Scientist: How does an antibody grip a site crowded with arginines, with acidic and hydrophobic side chains among them? The target is the formate dehydrogenase F4B subunit from Rhizobiaceae: MSTAADIEAYFDLVAAHQRRDPALTPLQAGILSGADLGIATDTRTFARALGIAHALVLRELAALVERDVGIRIIRRDERTMRVFYAFNSDG

The starting Fv is: VH: QVQLQQSGPRLVRPSQTLSLTCAISGDSISSEKSTWSWIRQSPSRGLEWLGRTFYDDFWDNDYAVSVKSRITVNPDTSRNQFTLQLNSVTPEDTALYYCARQDSEDEPNAFDYWGQGTLVTVSS VL: QSALTQPASVSGSPGQSITISCTGTSSDIGKYDLLTWYQQHPDKAPKVLLYYVSKRASGVSSRFSGSKSGNTASLTISGLQAEDQADYHCSSNNGDEEWVFGGGTKLTVL

The two are predicted to dock like this:
Amino acid sequence: MSTAADIEAYFDLVAAHQRRDPALTPLQAGILSGADLGIATDTRTFARALGIAHALVLRELAALVERDVGIRIIRRDERTMRVFYAFNSDG
Amino acid sequence: QVQLQQSGPRLVRPSQTLSLTCAISGDSISSEKSTWSWIRQSPSRGLEWLGRTFYDDFWDNDYAVSVKSRITVNPDTSRNQFTLQLNSVTPEDTALYYCARQDSEDEPNAFDYWGQGTLVTVSS
Amino acid sequence: QSALTQPASVSGSPGQSITISCTGTSSDIGKYDLLTWYQQHPDKAPKVLLYYVSKRASGVSSRFSGSKSGNTASLTISGLQAEDQADYHCSSNNGDEEWVFGGGTKLTVL
Repeated sequence: MSTAADIEAYFDLVAAHQRRDPALTPLQAGILSGADLGIATDTRTFARALGIAHALVLRELAALVERDVGIRIIRRDERTMRVFYAFNSDG
Repeated sequence: QVQLQQSGPRLVRPSQTLSLTCAISGDSISSEKSTWSWIRQSPSRGLEWLGRTFYDDFWDNDYAVSVKSRITVNPDTSRNQFTLQLNSVTPEDTALYYCARQDSEDEPNAFDYWGQGTLVTVSS
Repeated sequence: QSALTQPASVSGSPGQSITISCTGTSSDIGKYDLLTWYQQHPDKAPKVLLYYVSKRASGVSSRFSGSKSGNTASLTISGLQAEDQADYHCSSNNGDEEWVFGGGTKLTVL
């Protein structure tokens, strides 16, 4: 996430996700938004883009998957604990 | 056959920076099947994992919370090596330092190859 | 960083069986099957015995077996031999991308 326009688009989409589902935490909505924008579809790429701990992203993704909001786990890399996921906002 | 060969200083004064190097043969530091760690061992605390570097589309690191503010682990792809830099050492950093490979193929998440160890003493 | 608790020492006679425990928390041993056991002889680096709780590393005798119940993992060594005298360490991931080790257990074969 490297420009003011990219940052604005991300936060606009986070707000949109939270309006549709107020139970989402900001980071959960962020995971969905990053996937929508093509910024990240795995936990380590997302953590690096946001400058946050990878373990926090893992915990928030696990909680998000349990909510059945259109996010699916594609694979887990046991070497790095990196989790790849997909999100289809159209359903 | 994978081998890890260590070098680096053995005697360091308090507040200085410890710097160690681990050379890899029989595998590539850029392997997407392995990660590269530093682990130390002391009589008072036993084995302690300190941190790692690895390549997975980009170079990344994980560091133990206890040393996160003072540690850097860097790859050197041209020499097939990786380094430990630990800043602001104290006598509590006195230990036998190992480098180790963590594999994802044969014995996943196990440290299957270790260097010979470098004894580091922090003393004034 | 989570500490894994091991007994400081255990002992046994040749031919007997012994068990070494490794106790963690619901965030590490209780949650993940990434539990690894290492054997370390004097002046040598640790060597993998078991990984994924119970899987034996290549070349490791079937006398070594492992299990887990709740937050406690166990290493069992049957048919003790003199060369089994060593330090034994468990390790796991603590859920925060850190590997943690137990304090180690010194096995004495009498």

Colleague: It has to suit both charge and shape. All structures and binding outcomes here are computed predictions, not measurements. Numbering is sequential along each chain; binder residues carry VH or VL, and the rest are the target's.

Scientist: True or false: VH D57W, VL Y52R and VL E97Y together strengthen binding.

Colleague: False; predicted binding weakens. Originally, VH D57 pairs with R82, VL Y52 hydrogen-bonds to E78, and VL E97 pairs with R44 while contacting H54, L58 and M81. The variant has no reliable pose, and no single edit can be blamed.

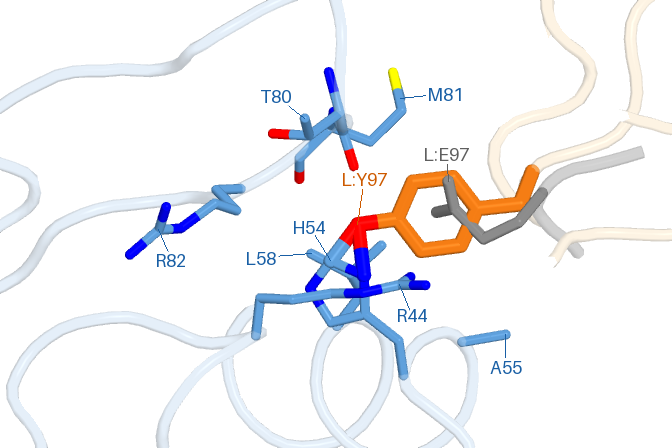
VL E97Y near R44, H54, L58 and M81, with the old side chain gray, the new orange and target residues blue. These views use one predicted model apiece and draw its polar contacts as dashes; some don't hold up in repeat predictions, and the text doesn't count them.

Scientist: Can I order VL Y52W without worrying about losing binding?

Colleague: No, predicted binding drops. Tryptophan lacks tyrosine's hydroxyl, so it may forfeit the E78 hydrogen bond, though its placement is uncertain.

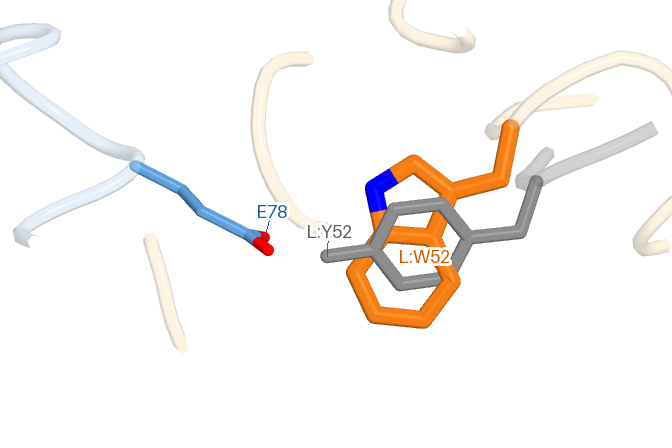
VL Y52W beside E78.

Scientist: Should VH F54W keep, gain or lose binding?

Colleague: It is expected to lose binding. VH F54 rests against R44 and T80. The larger ring may not fit there, but no dependable pose confirms that.

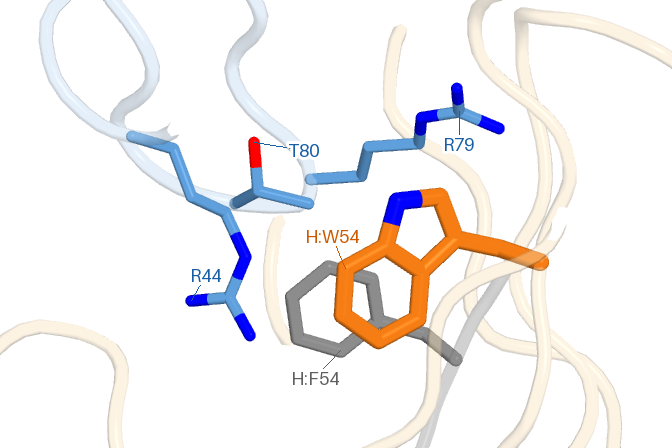
VH F54W near R44, R79 and T80.

Scientist: How is binding affected by VH D56N?

Colleague: Negatively, in the model. The aspartate forms salt bridges with R79 and R82, despite sitting near the acidic D77. Asparagine, whose position is unresolved, may surrender those bridges without compensation.

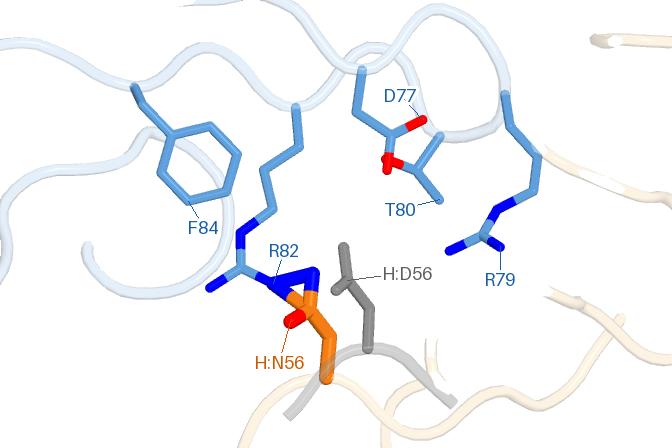
VH D56N near D77, R79 and R82.

Scientist: True or false: VH D56S changes binding very little.

Colleague: False; predicted binding improves, and this becomes the working design. Serine also surrenders the bridges, but hydrogen-bonds to R82 through backbone and side chain, while VH D57 settles against R82. Relief from D77 repulsion may help, but asparagine offers that too, so serine's size and bonding probably matter.

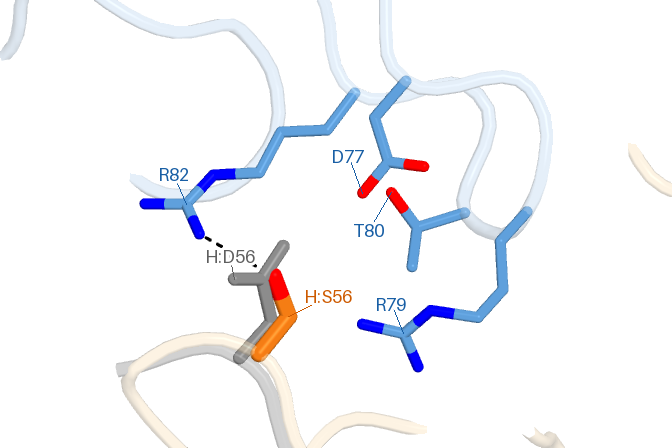
VH D56S near D77, R79 and R82.

Scientist: True or false: adding VL E97H strengthens binding.

Colleague: False; computed binding is essentially unchanged, so the edit is dropped. Histidine keeps the H54, L58 and M81 contacts and adds A55, and VL W99 meets M81. Those gains may offset losing the R44 salt bridge and VH D57's packing against R82.

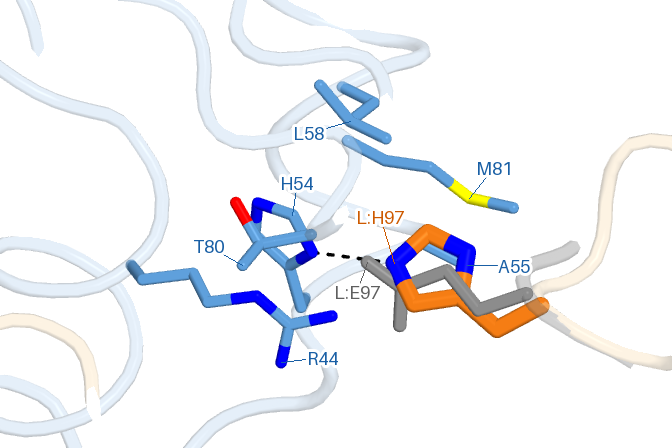
VL E97H near R44, H54, A55 and M81.

Scientist: Can I order VH S56D, VL N93Y and VL E97N together without losing binding?

Colleague: Yes, binding is predicted to improve, and all three enter the working design. VH D56 regains its bridges and its unfavorable neighbor D77. VL Y93 lies against M81, as the asparagine did, and VL N97 keeps only the H54 hydrogen bond. VL W99 gains contact with M81, and VH N109 bonds to E78's backbone. Aromatic rings suit methionine, which may explain the gain, but this round isolates no edit.

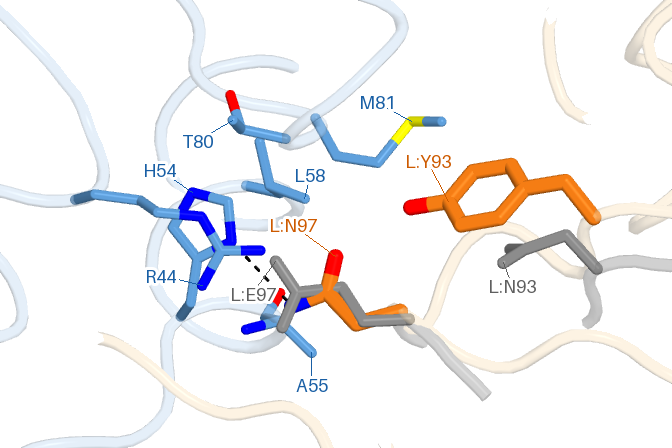
VL E97N and VL N93Y near H54, L58 and M81.

Scientist: Would VH E107L, VL L34E and VL N97S together keep, gain or lose binding?

Colleague: They are expected to lose a great deal. VH position 107 has no stable contact either way. VL E34 puts a negative charge near E78, which leucine only grazed, and VL S97 loses the H54 bond. The contacts just gained by VH N109 and VL W99 also disappear. Repulsion and lost bonds could both contribute.

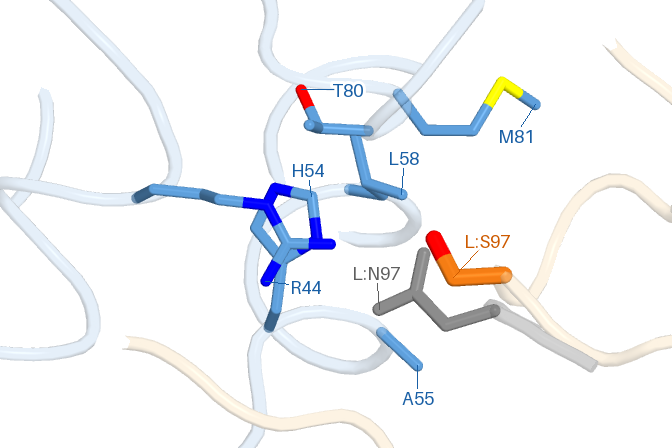
VL N97S near R44, H54 and M81.

Scientist: What does VH T35D do to binding?

Colleague: Predicted binding falls sharply, with no trustworthy pose. Threonine sits against R79. An acid beside arginine sounds attractive, but this spot may need threonine's shape, or be too enclosed for a charge.

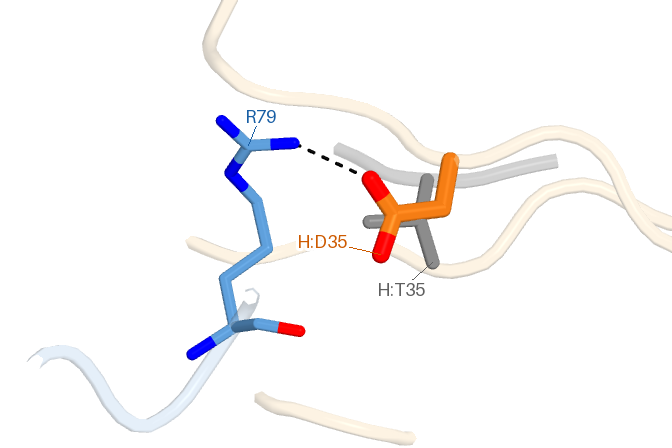
VH T35D beside R79.

Scientist: True or false: combining VH S34W, VH F54M and VH Y55E changes little.

Colleague: False; modelled binding deteriorates badly. VH S34 and VH Y55 hold R79 through their backbones, and VH F54 supplies the ring against R44 and T80. The replacements may distort that arrangement, but the variant cannot be placed reliably and their effects are inseparable.

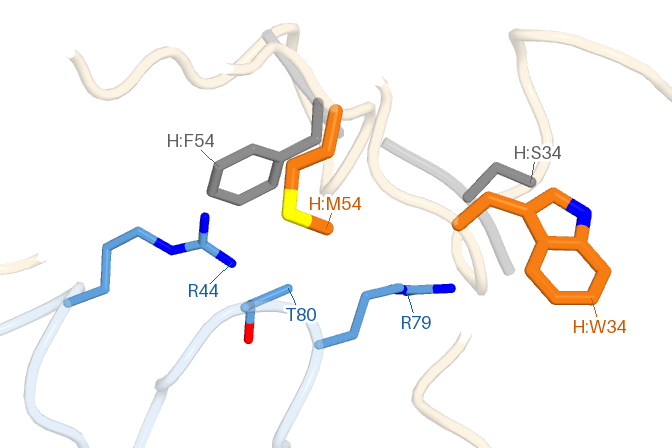
VH F54M and VH S34W near R44, R79 and T80.

Scientist: True or false: VH K33R, VH N109R and VL D96N together strengthen binding.

Colleague: False; predicted binding is far weaker. VH position 33 only brushes R79 either way. VH R109 trades the bond to E78's backbone for packing and a salt bridge with E78, while VL N96 reduces the R59 salt bridge to a hydrogen bond. Either trade could be costly; a new ion pair guarantees nothing.

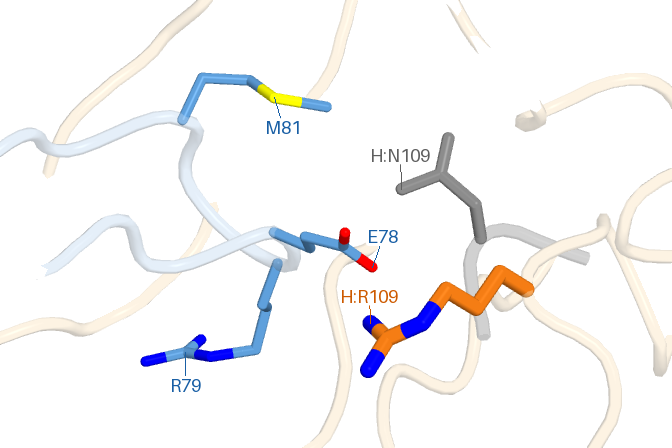
VH N109R near E78, R79 and M81.

Scientist: Can I order VH F54D without risking binding?

Colleague: No, a large drop is predicted, and the pose is uncertain. Aspartate could attract R44, but probably cannot replace a flat ring against R44 and T80. Given tryptophan's result, both size and hydrophobicity seem important.

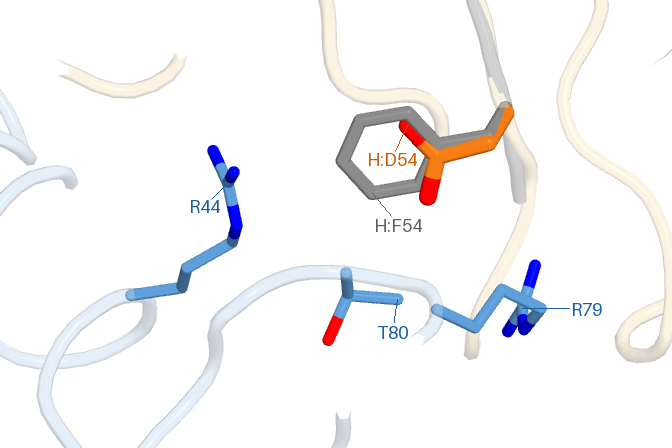
VH F54D laid onto the earlier design's pose, near R44, R79 and T80.

Scientist: Should VH E32W, VH R52N and VL Y52K together keep, gain or lose binding?

Colleague: A heavy loss is expected. Beforehand, VH E32's backbone bonds to R79, VH R52 bonds to R79's backbone despite lying near R44, and VL Y52 skims E78. Disturbing the hold on R79 may outweigh removing repulsion, but no clear pose settles it.

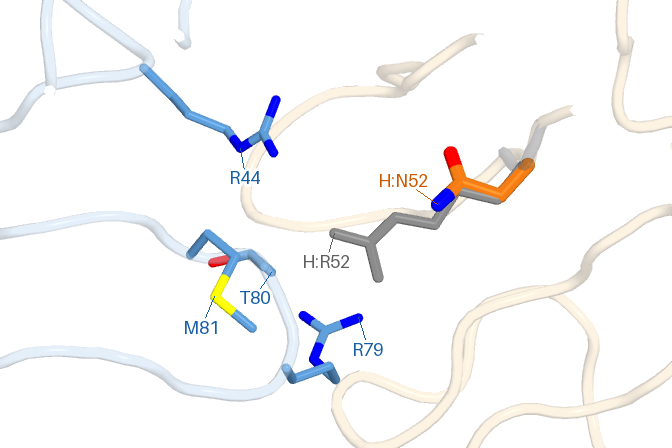
VH R52N laid onto the earlier design's pose, near R44 and R79.

Scientist: How is binding affected by VH F58H?

Colleague: Very negatively, by prediction. Phenylalanine lies against R44, T45 and R48. The smaller, more polar histidine may cover them poorly, although its placement is unknown.

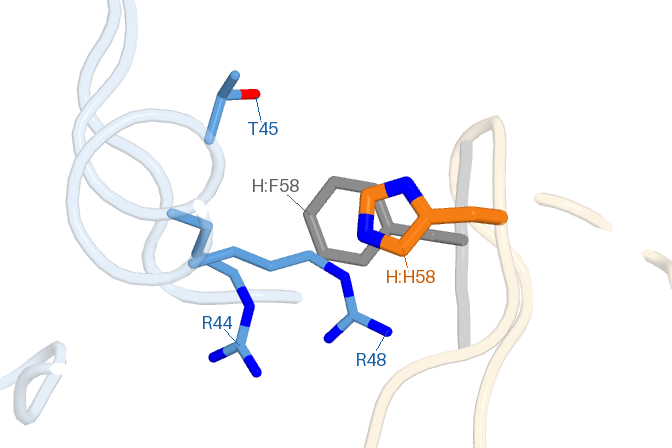
VH F58H near R44, T45 and R48.

Scientist: True or false: VL Y93M makes little difference to the working design.

Colleague: False; computed binding worsens. Methionine still touches M81, but VL W99 no longer does, suggesting that tyrosine helps organize this patch.

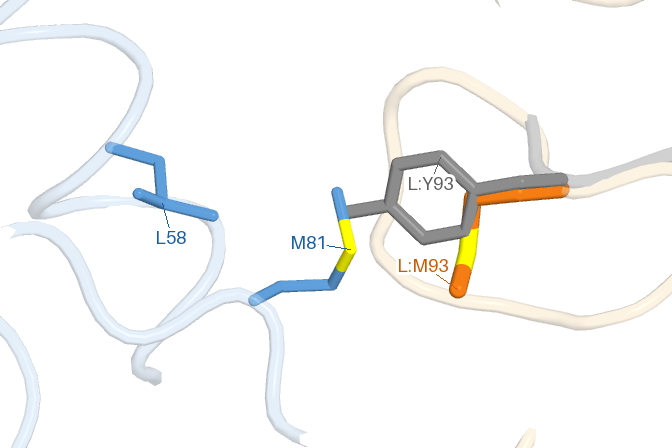
VL Y93M near L58 and M81.

Scientist: True or false: VH D56S strengthens binding in this background.

Colleague: True, predicted binding improves, and the edit is kept. Serine again replaces the salt bridges with hydrogen bonds to R82 and removes the charge beside D77. This suggests the earlier triple edit gained through its VL changes.

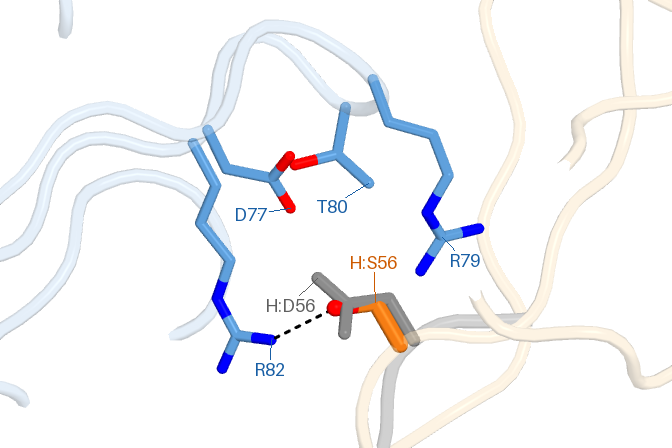
VH D56S near D77, R79, T80 and R82.

Scientist: Which design is best overall?

Colleague: The one carrying VH D56S, VL N93Y and VL E97N: VH: QVQLQQSGPRLVRPSQTLSLTCAISGDSISSEKSTWSWIRQSPSRGLEWLGRTFYSDFWDNDYAVSVKSRITVNPDTSRNQFTLQLNSVTPEDTALYYCARQDSEDEPNAFDYWGQGTLVTVSS VL: QSALTQPASVSGSPGQSITISCTGTSSDIGKYDLLTWYQQHPDKAPKVLLYYVSKRASGVSSRFSGSKSGNTASLTISGLQAEDQADYHCSSYNGDNEWVFGGGTKLTVL

Its predicted binding is far better than the start's, with moderate confidence in the modelled interface.

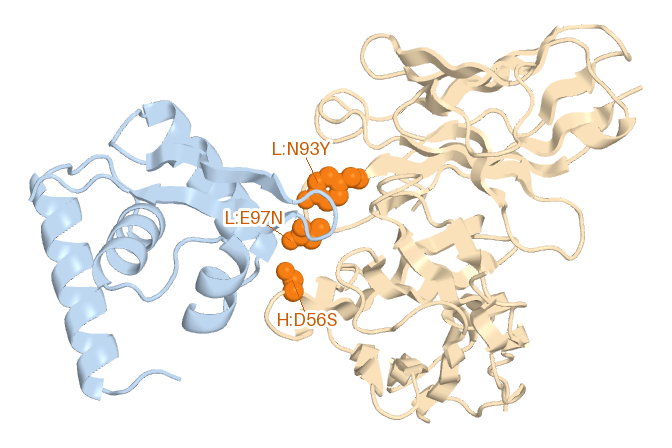
The final complex, target pale blue and binder pale orange, with side chains that differ from the start as orange spheres.

Scientist: So what does this target want from a binder?

Colleague: The predictions favor phenylalanines at VH 54 and 58 against the surface around R44, threonine at VH 35 against R79, and a small hydrogen-bonding serine at VH 56 beside R82. They favor VL Y93 and VL W99 around M81, with a hydrogen-bond partner for H54, such as asparagine, at VL 97.

The best model also keeps acids at VH 57, 60 and 62 and VL 96 facing arginines, backbone bonds to R79, and bonds from VH N109 and VL Y52 to E78, though most of these are not tested alone. The predictions discourage tryptophan at VH 54 or VL 52, a more polar ring at VH 58, and replacing a packing residue with an acid just because an arginine is near.